The starting design is a 94-residue minibinder that lays two β-strands and a long loop against the helices and a neighboring loop of its target, a ferritin heavy subunit-like protein from Sorex. Every structure and outcome here is computed, and none is measured.

Target: MASRLSLSEECRLALNNLASFELNVSDAYLSLALRYTDDAQIPPYIPFFEDQVEVKKEHARQFVRFLKSYRAKVSLPVIKRPDKQIWETGLEAVQTALDLEKQLDFLLQDLDTVAGRSGDTPVKDFLRVFFLKQKKNLSYLEHQVSYQKELKESGREEAEEQLPPCTLSKKPARRSRKKT

Starting design: MKSEIITLPNGATITITVEEAEDGEEFQVRVRIFDKDGNIISVYAFFYPNPNSDSDVPSFMFSELSDEDVEEFLGMTREELEELIERSIEELVQ

Backbone model:
Amino acid sequence: MASRLSLSEECRLALNNLASFELNVSDAYLSLALRYTDDAQIPPYIPFFEDQVEVKKEHARQFVRFLKSYRAKVSLPVIKRPDKQIWETGLEAVQTALDLEKQLDFLLQDLDTVAGRSGDTPVKDFLRVFFLKQKKNLSYLEHQVSYQKELKESGREEAEEQLPPCTLSKKPARRSRKKT
Amino acid sequence: MKSEIITLPNGATITITVEEAEDGEEFQVRVRIFDKDGNIISVYAFFYPNPNSDSDVPSFMFSELSDEDVEEFLGMTREELEELIERSIEELVQ
């Protein structure tokens, strides 16, 4: 079999999956950005989606270069995509992006575990920067999901307002205590 | 953590491991496929929605194996392979 300086086959397969998935995520970010750039005010997550298109392409190139440095076969496996292609709300868009980044994070974690088990220490070292980037993206998207959920809750709450006009004292004392 | 090892008639094996994610909304699934000589020929790692939650997290499957390779190494169609894996996951997440 290969020498102790070669990449284990499990790491090679997982790295190829990662490279292919990064390209898939890039295409997904492009689709997400194009659905919401029509006109009006551009939500702040749209520039983020646009930036990630190129970031993910560059990451895929880095994974391929890493494979080539070990003279490992590059195969770029086929990814079976989910059927969902319709995003009608900002919440749906940022949730889709978050799901993609979680899957990417899981692939990175799985490869890190495999590399630890196989003794492929250079793979673990290579992965560190990607984990840092994932932490930033996950944090950002989790905040965006929370914000979009709060907007939805706020709209529902406004629809339930029912305070009648009445002859109030000059300063009604009260309502600052509770707003849902 | 739950796992299953499926041994195919020709001696190839499929290992499926399922672990609940930290947030409880989905499962982390790892699949490893080995040929009859024990060489690893495919790896998958993807999320599967928890049937007891509202999660609709997408599942992604990857394959180095062409449809032809699946038939040659495993003696089944890709569709049969995917169904076999799905049934195993459904059982393991119960």
């Amino acid at each position: 079999m290969a020498s102790r300086l070669s990449l284990s086959e499990e790491c090679r397969l997982a790295l190829n999956n990662l490279a292919s998935f990064e390209l898939n995520v890039s295409d997904a970010y492009l689709s997400l950005a194009l659905r919401y750039t029509d006109d009006a005010q551009i939500p702040p997550y749209i520039p983020f989606f646009e930036d990630q298109v190129e970031v993910k392409k560059e990451h895929a190139r880095q994974f391929v270069r890493f494979l080539k440095s070990y003279r490992a076969k590059v195969s770029l496996p086929v990814i079976k995509r989910p059927d969902k292609q319709i995003w009608e709300t900002g919440l749906e868009a940022v949730q889709t992006a978050l799901d993609l980044e979680k899957q990417l994070d899981f692939l990175l974690q799985d490869l890190d575990t495999v590399a630890g088990r196989s003794g492929d220490t250079p793979v673990k070292d290579f992965l560190r920067v990607f984990f840092l980037k994932q932490k930033k993206n996950l944090s950002y998207l989790e905040h965006q999901v929370s914000y979009q959920k709060e907007l939805k809750e706020s709209g529902r709450e406004e629809a339930e307002e029912q305070l009648p006009p009445c002859t109030l004292s000059k300063k009604p004392a009260r309502r600052s205590r509770k707003k849902t | 953590m739950k796992s299953e090892i499926i041994t195919l008639p020709n001696g190839a094996t499929i290992t499926i491991t399922v672990e609940e994610a930290e947030d409880g909304e989905e499962f982390q699934v790892r699949v490893r496929i080995f040929d009859k000589d024990g060489n690893i020929i495919s790896v998958y790692a993807f999320f599967y929605p928890n049937p007891n939650s509202d999660s609709d997290v997408p599942s992604f499957m990857f394959s180095e194996l062409s449809d032809e390779d699946v038939e040659e190494f495993l003696g089944m169609t890709r569709e049969e392979l995917e169904e076999l894996i799905e049934r195993s996951i459904e059982e393991l997440v119960q």

The binder's strands cover target Phe106 and form salt bridges to target Glu10 and Asp110. Its loop sets Phe60 and Phe62 against target Phe21 and Ile79, and pairs backbone to backbone with target Val78 and Lys80. All replacements are in the binder.

## Step 1

What does Gln28→Arg + Ala45→Gly + Glu82→Arg do to the starting design?

Prediction: It ranks far lower, with no reliable pose, so the start stays. Originally, strand residues Gln28 and Ala45 rest on target Phe106, and helix residue Glu82 pairs with target Lys80. Lost packing and charge reversal could both contribute.

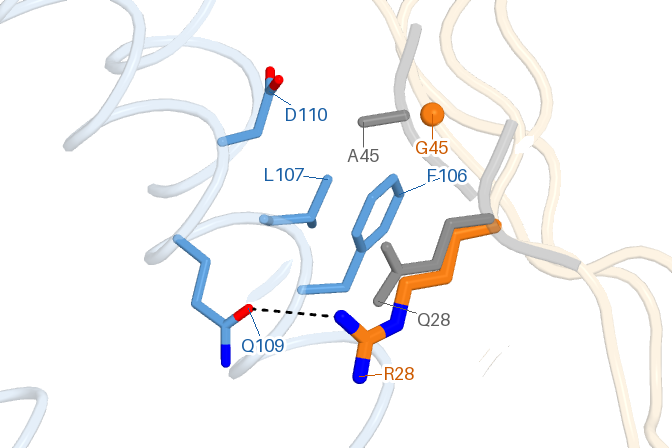
Ala45→Gly and Gln28→Arg near target Phe106 and Asp110, with old side chains gray, new ones orange and target residues blue. Dashes in these pictures mark polar contacts in a single prediction; the text follows the consensus of the predictions, so the two can differ.

## Step 2

How does Val57→Ile + Phe60→Tyr + Ser63→Lys fare?

Prediction: The calculation favors it, making it the best design so far. In the loop, the larger Ile57 reaches target Asp99. Tyr60 keeps the ring's contacts except target Leu100, while Lys63 adds packing to its backbone bond with target Val78. Extra packing may help, but no replacement is isolated.

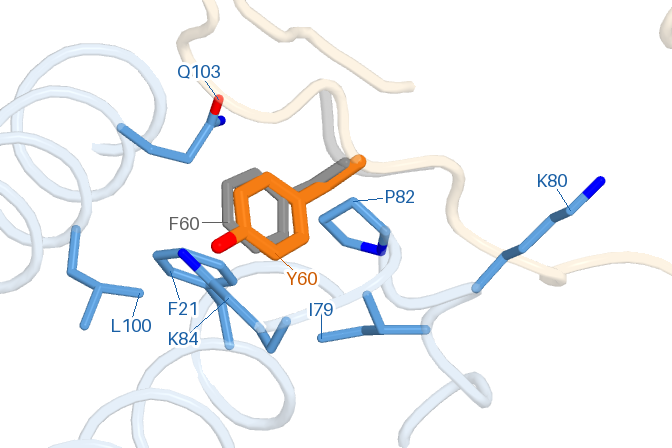
Phe60→Tyr among target Phe21, Ile79, Pro82 and Gln103.

## Step 3

What follows from Ile57→Val + Lys63→Ser + Glu64→Ser?

Prediction: This is a poorer predicted binder and is dropped. Val57 loses target Asp99, though Ser63 still holds target Val78. Loop residue Glu64 hydrogen-bonds to target Asn17 and lies against Pro77, whereas serine, probably too short, only grazes them.

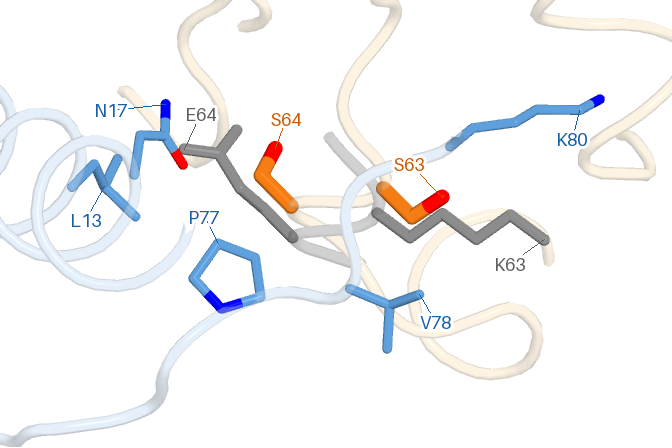
Glu64→Ser and Lys63→Ser beside target Asn17, Pro77 and Val78.

## Step 4

How does the loop respond to Pro58→Gln + Glu64→Ile?

Prediction: The complex is predicted to be strongly destabilized. Gln58 gives up proline's packing on target Pro82 and Asp99, and the nonpolar Ile64 side chain cannot hydrogen-bond to target Asn17. The binder shifts, breaking the backbone bond between its Met61 and target Lys80. Neither replacement is kept.

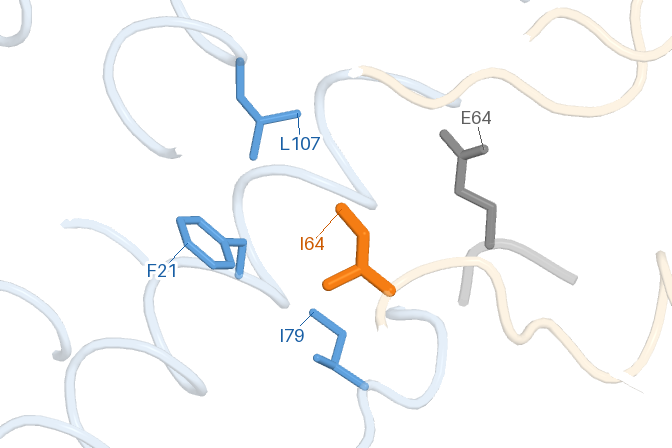
Glu64→Ile with target Phe21, Ile79 and Leu107, the old binder overlaid on the new pose.

## Step 5

Where does Ile40→Glu + Glu64→Lys rank?

Prediction: Far below the best design so far, and without a dependable pose. Loop residue Ile40 lies against target Glu9, Glu10 and Leu13, so glutamate would crowd acids together. Lys64 may also forfeit the hydrogen bond to target Asn17.

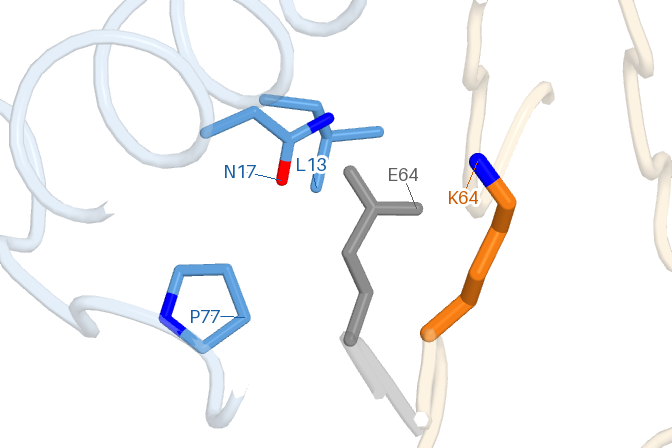
Glu64→Lys near target Leu13, Asn17 and Pro77, overlaid on the earlier pose.

## Step 6

What is the effect of Ser42→Tyr + Tyr60→Phe?

Prediction: It is heavily disfavored, and no convincing pose emerges. Phe60 already fits against target Phe21 in the starting design, which casts suspicion on Tyr42. Strand residue Ser42 just brushes target Leu13, and a large ring may not fit there.

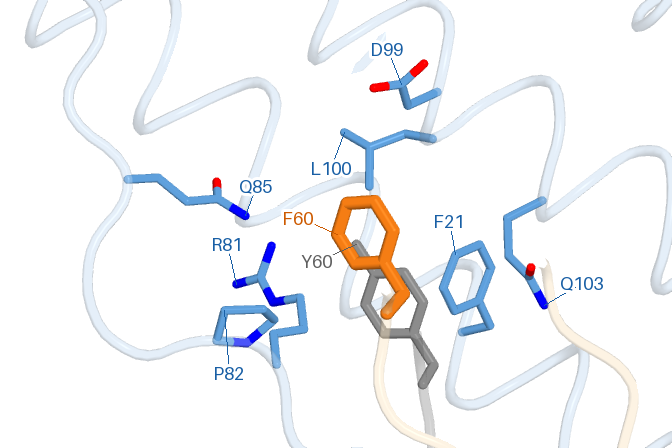
Tyr60→Phe near target Phe21, Pro82 and Gln103.

## Step 7

What happens with Ala45→Gly + Asp54→Glu + Asp56→Tyr?

Prediction: The result is a much poorer predicted binder. Gly45 loses alanine's packing on target Phe106 and Asp110 and its backbone bond to target Gln103. In the loop, position 54 still makes no lasting contact, while Tyr56 reaches target Lys84. Glycine may loosen the strand, consistent with step 1.

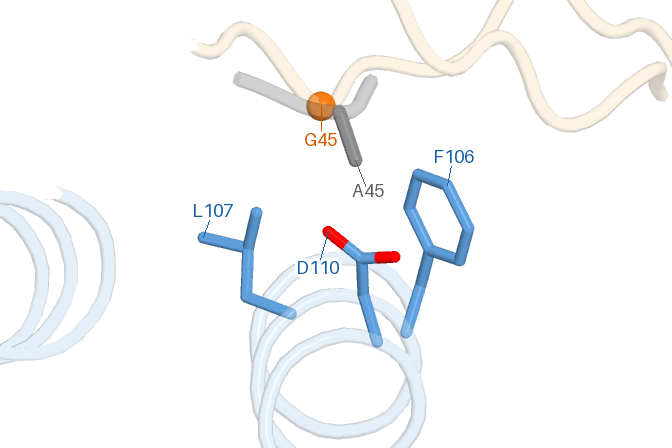
Ala45→Gly facing target Phe106, Leu107 and Asp110.

## Step 8

How does Phe47→Leu + Glu64→Gln compare?

Prediction: It ranks higher and becomes the best design so far. On the strand, Leu47 preserves phenylalanine's contacts with target Lys102, Gln103 and Phe106. Gln64 retains target Asn17 and Pro77, adding packing and a hydrogen bond to the backbone of target Leu13. Its amide can donate to a carbonyl, unlike charged glutamate, which plausibly contributes.

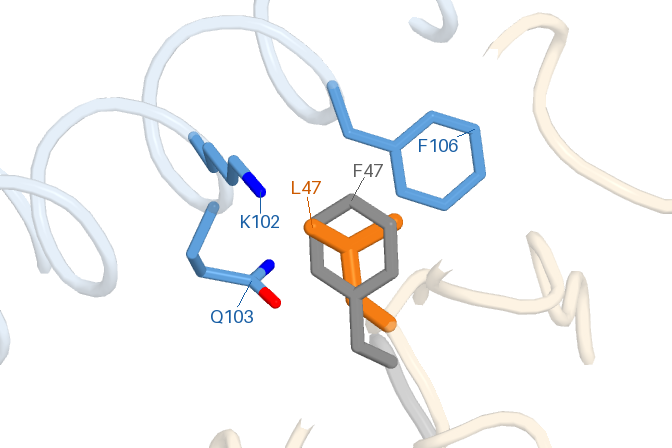
Phe47→Leu against target Lys102, Gln103 and Phe106.

## Step 9

What does the calculation make of Val43→Ala + Tyr60→Glu?

Prediction: The pair is disfavored and set aside. Strand residue Ala43 keeps target Leu13 and Asn17 but loses Glu10. Glu60 abandons the ring's patch around target Phe21, Ile79 and Leu100, and binder Phe62 loses target Phe21 and Asn17. A charge probably suits this largely hydrophobic surface poorly.

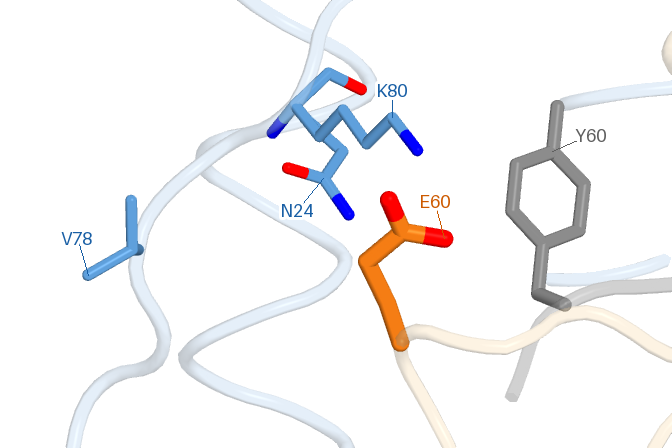
Tyr60→Glu near target Asn24 and Lys80, the old binder overlaid on the new pose.

## Step 10

What comes of Glu26→Arg + Lys63→Leu?

Prediction: The variant ranks lower. Strand residue Glu26 forms a salt bridge with target Lys102; arginine pairs with target Asp99 instead, but brings positive charge close to that lysine. Leu63 keeps the backbone bond to target Val78 and packs against it, so repulsion is the likelier cost.

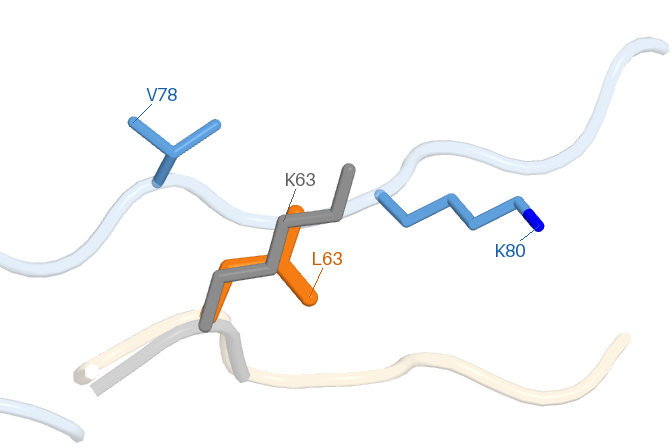
Lys63→Leu beside target Val78 and Lys80.

## Step 11

How does Phe46→Tyr + Leu47→Ala + Ile57→Met perform?

Prediction: It is predicted to destabilize the complex. Ala47 keeps its backbone bond but no longer packs on target Lys102, Gln103 and Phe106. Met57 extends to the first two, apparently without compensating, and strand position 46 remains marginal.

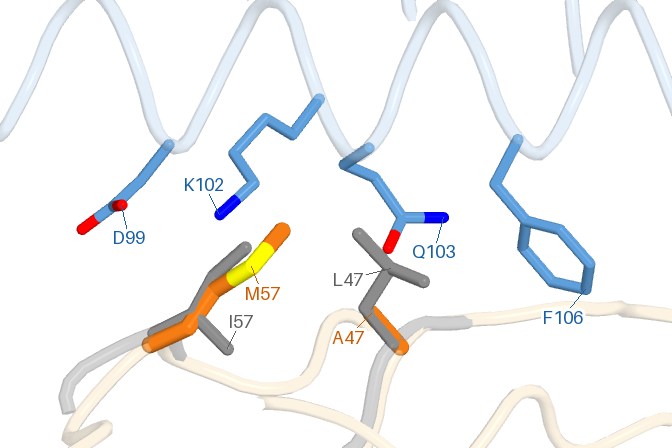
Leu47→Ala and Ile57→Met near target Asp99, Lys102, Gln103 and Phe106.

## Step 12

What results from Glu26→Gln + Gln28→Asn + Arg30→Lys, all on one strand?

Prediction: The ranking is essentially unchanged, so the best design so far stands. Gln26 loses the salt bridge to target Lys102, while Asn28 still covers target Phe106. Lys30 leaves that ring but keeps arginine's bridge to target Asp110 and adds one to Glu10. Retaining the positive charge may suffice.

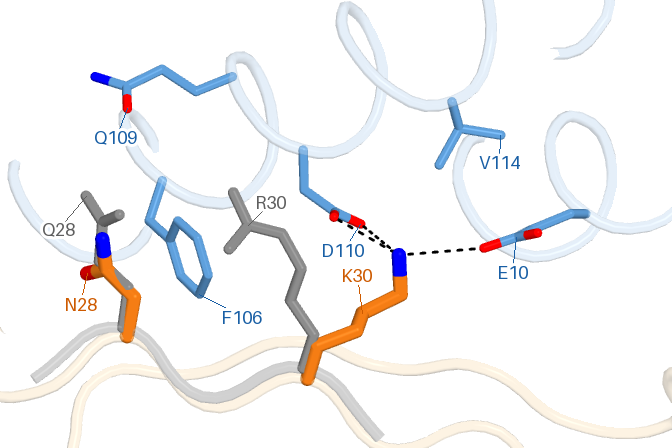
Arg30→Lys and Gln28→Asn near target Glu10, Phe106 and Asp110.

## Step 13

Where does Ala45→Ser + Leu47→Pro + Tyr60→Phe leave the design?

Prediction: The calculation strongly disfavors it. The pose moves, all three positions lose their packing, and the backbone bonds from 45 and 47 to target Gln103 disappear. Proline lacks a backbone NH and may distort the strand, though the other replacements could share responsibility.

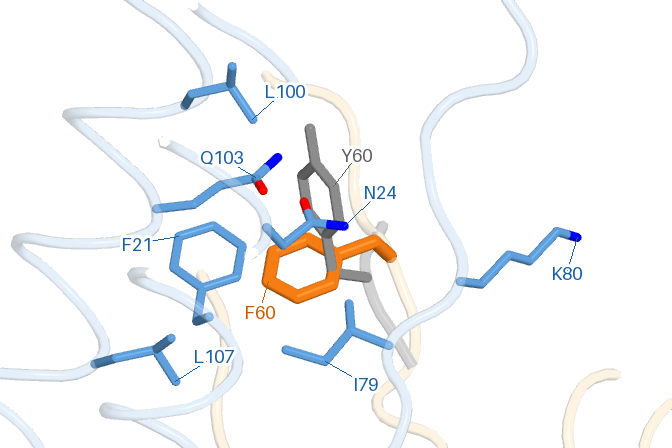
Tyr60→Phe with target Phe21, Ile79 and Gln103.

## Step 14

What does Ile57→Pro + Met61→Pro do in the loop?

Prediction: It gives a poorer predicted binder. Pro57 loses target Asp99, as valine does in step 3. Position 61 only skims target Ile79 and Lys80 with either residue, so any cost there may come from restricting the backbone.

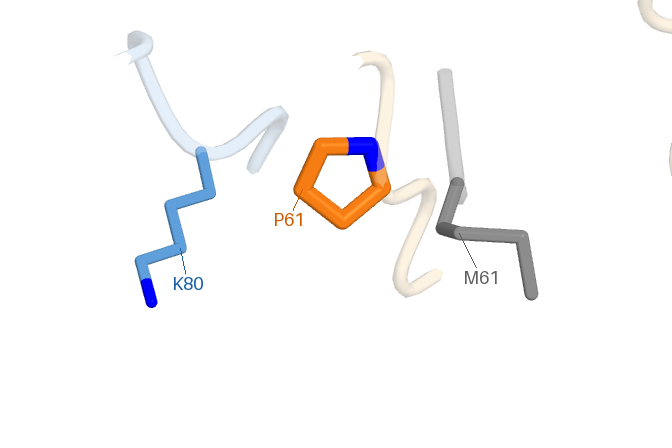
Met61→Pro beside target Lys80.

## Step 15

How is Phe34→Lys + Ser42→Ala + Phe62→Met ranked?

Prediction: About level with the best design so far, which is retained. Strand position 34 stays off the interface, and Ala42 brushes target Leu13 as serine does. Met62 keeps target Asn17, Phe21, Ile79 and Leu107, losing Pro77, which suggests hydrophobic bulk matters more here than a ring.

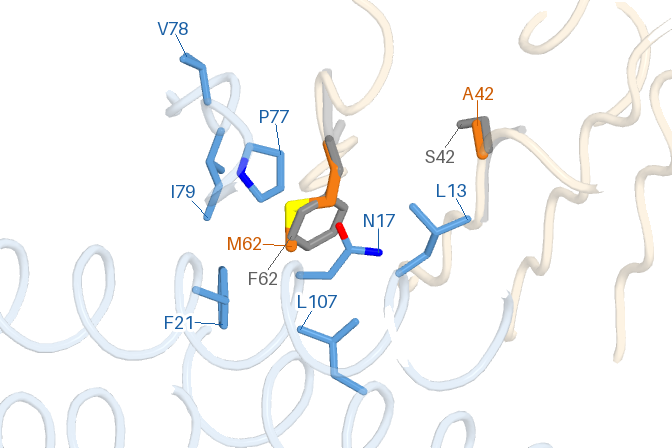
Phe62→Met and Ser42→Ala near target Leu13, Asn17, Phe21 and Leu107.

## Step 16

What is the outcome of Glu26→Asp + Arg30→Tyr?

Prediction: It ranks far lower and yields no trustworthy pose. Tyrosine cannot reproduce the salt bridge from Arg30 to target Asp110, and its ring may crowd target Phe106. Asp26 seems less suspect, since step 12 tolerates losing the bridge to target Lys102.

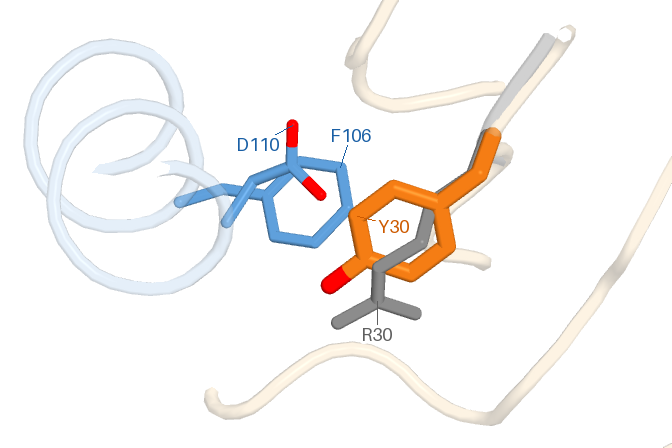
Arg30→Tyr near target Phe106 and Asp110, overlaid on the earlier pose.

## What the predictions favor

The best design overall comes from step 8 and carries Phe47→Leu + Val57→Ile + Phe60→Tyr + Ser63→Lys + Glu64→Gln. It ranks above the start, with a confidently modelled interface.

Final design: MKSEIITLPNGATITITVEEAEDGEEFQVRVRIFDKDGNIISVYAFLYPNPNSDSDIPSYMFKQLSDEDVEEFLGMTREELEELIERSIEELVQ

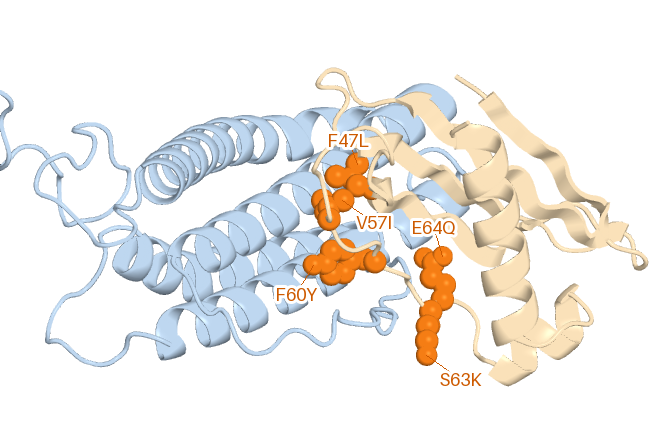
The final complex, target pale blue and binder pale orange, with side chains that differ from the start as orange spheres.

Because replacements come in groups, individual preferences are inferences. Along the binder's strands, the predictions favor a positive charge at 30 facing target Asp110, alanine at 45 and a leucine-sized hydrophobe at 47 over target Gln103 and Phe106, and a small residue at 42. In the loop, they favor isoleucine at 57 against target Asp99, proline at 58, an aromatic at 60 and phenylalanine or methionine at 62 on target Phe21 and Ile79. Glutamine suits 64, where it hydrogen-bonds to target Leu13 and Asn17.

They argue against acids at 40 and 60, arginine at 26, glycine at 45, tyrosine at 30 or 42, and proline at 47, 57 or 61.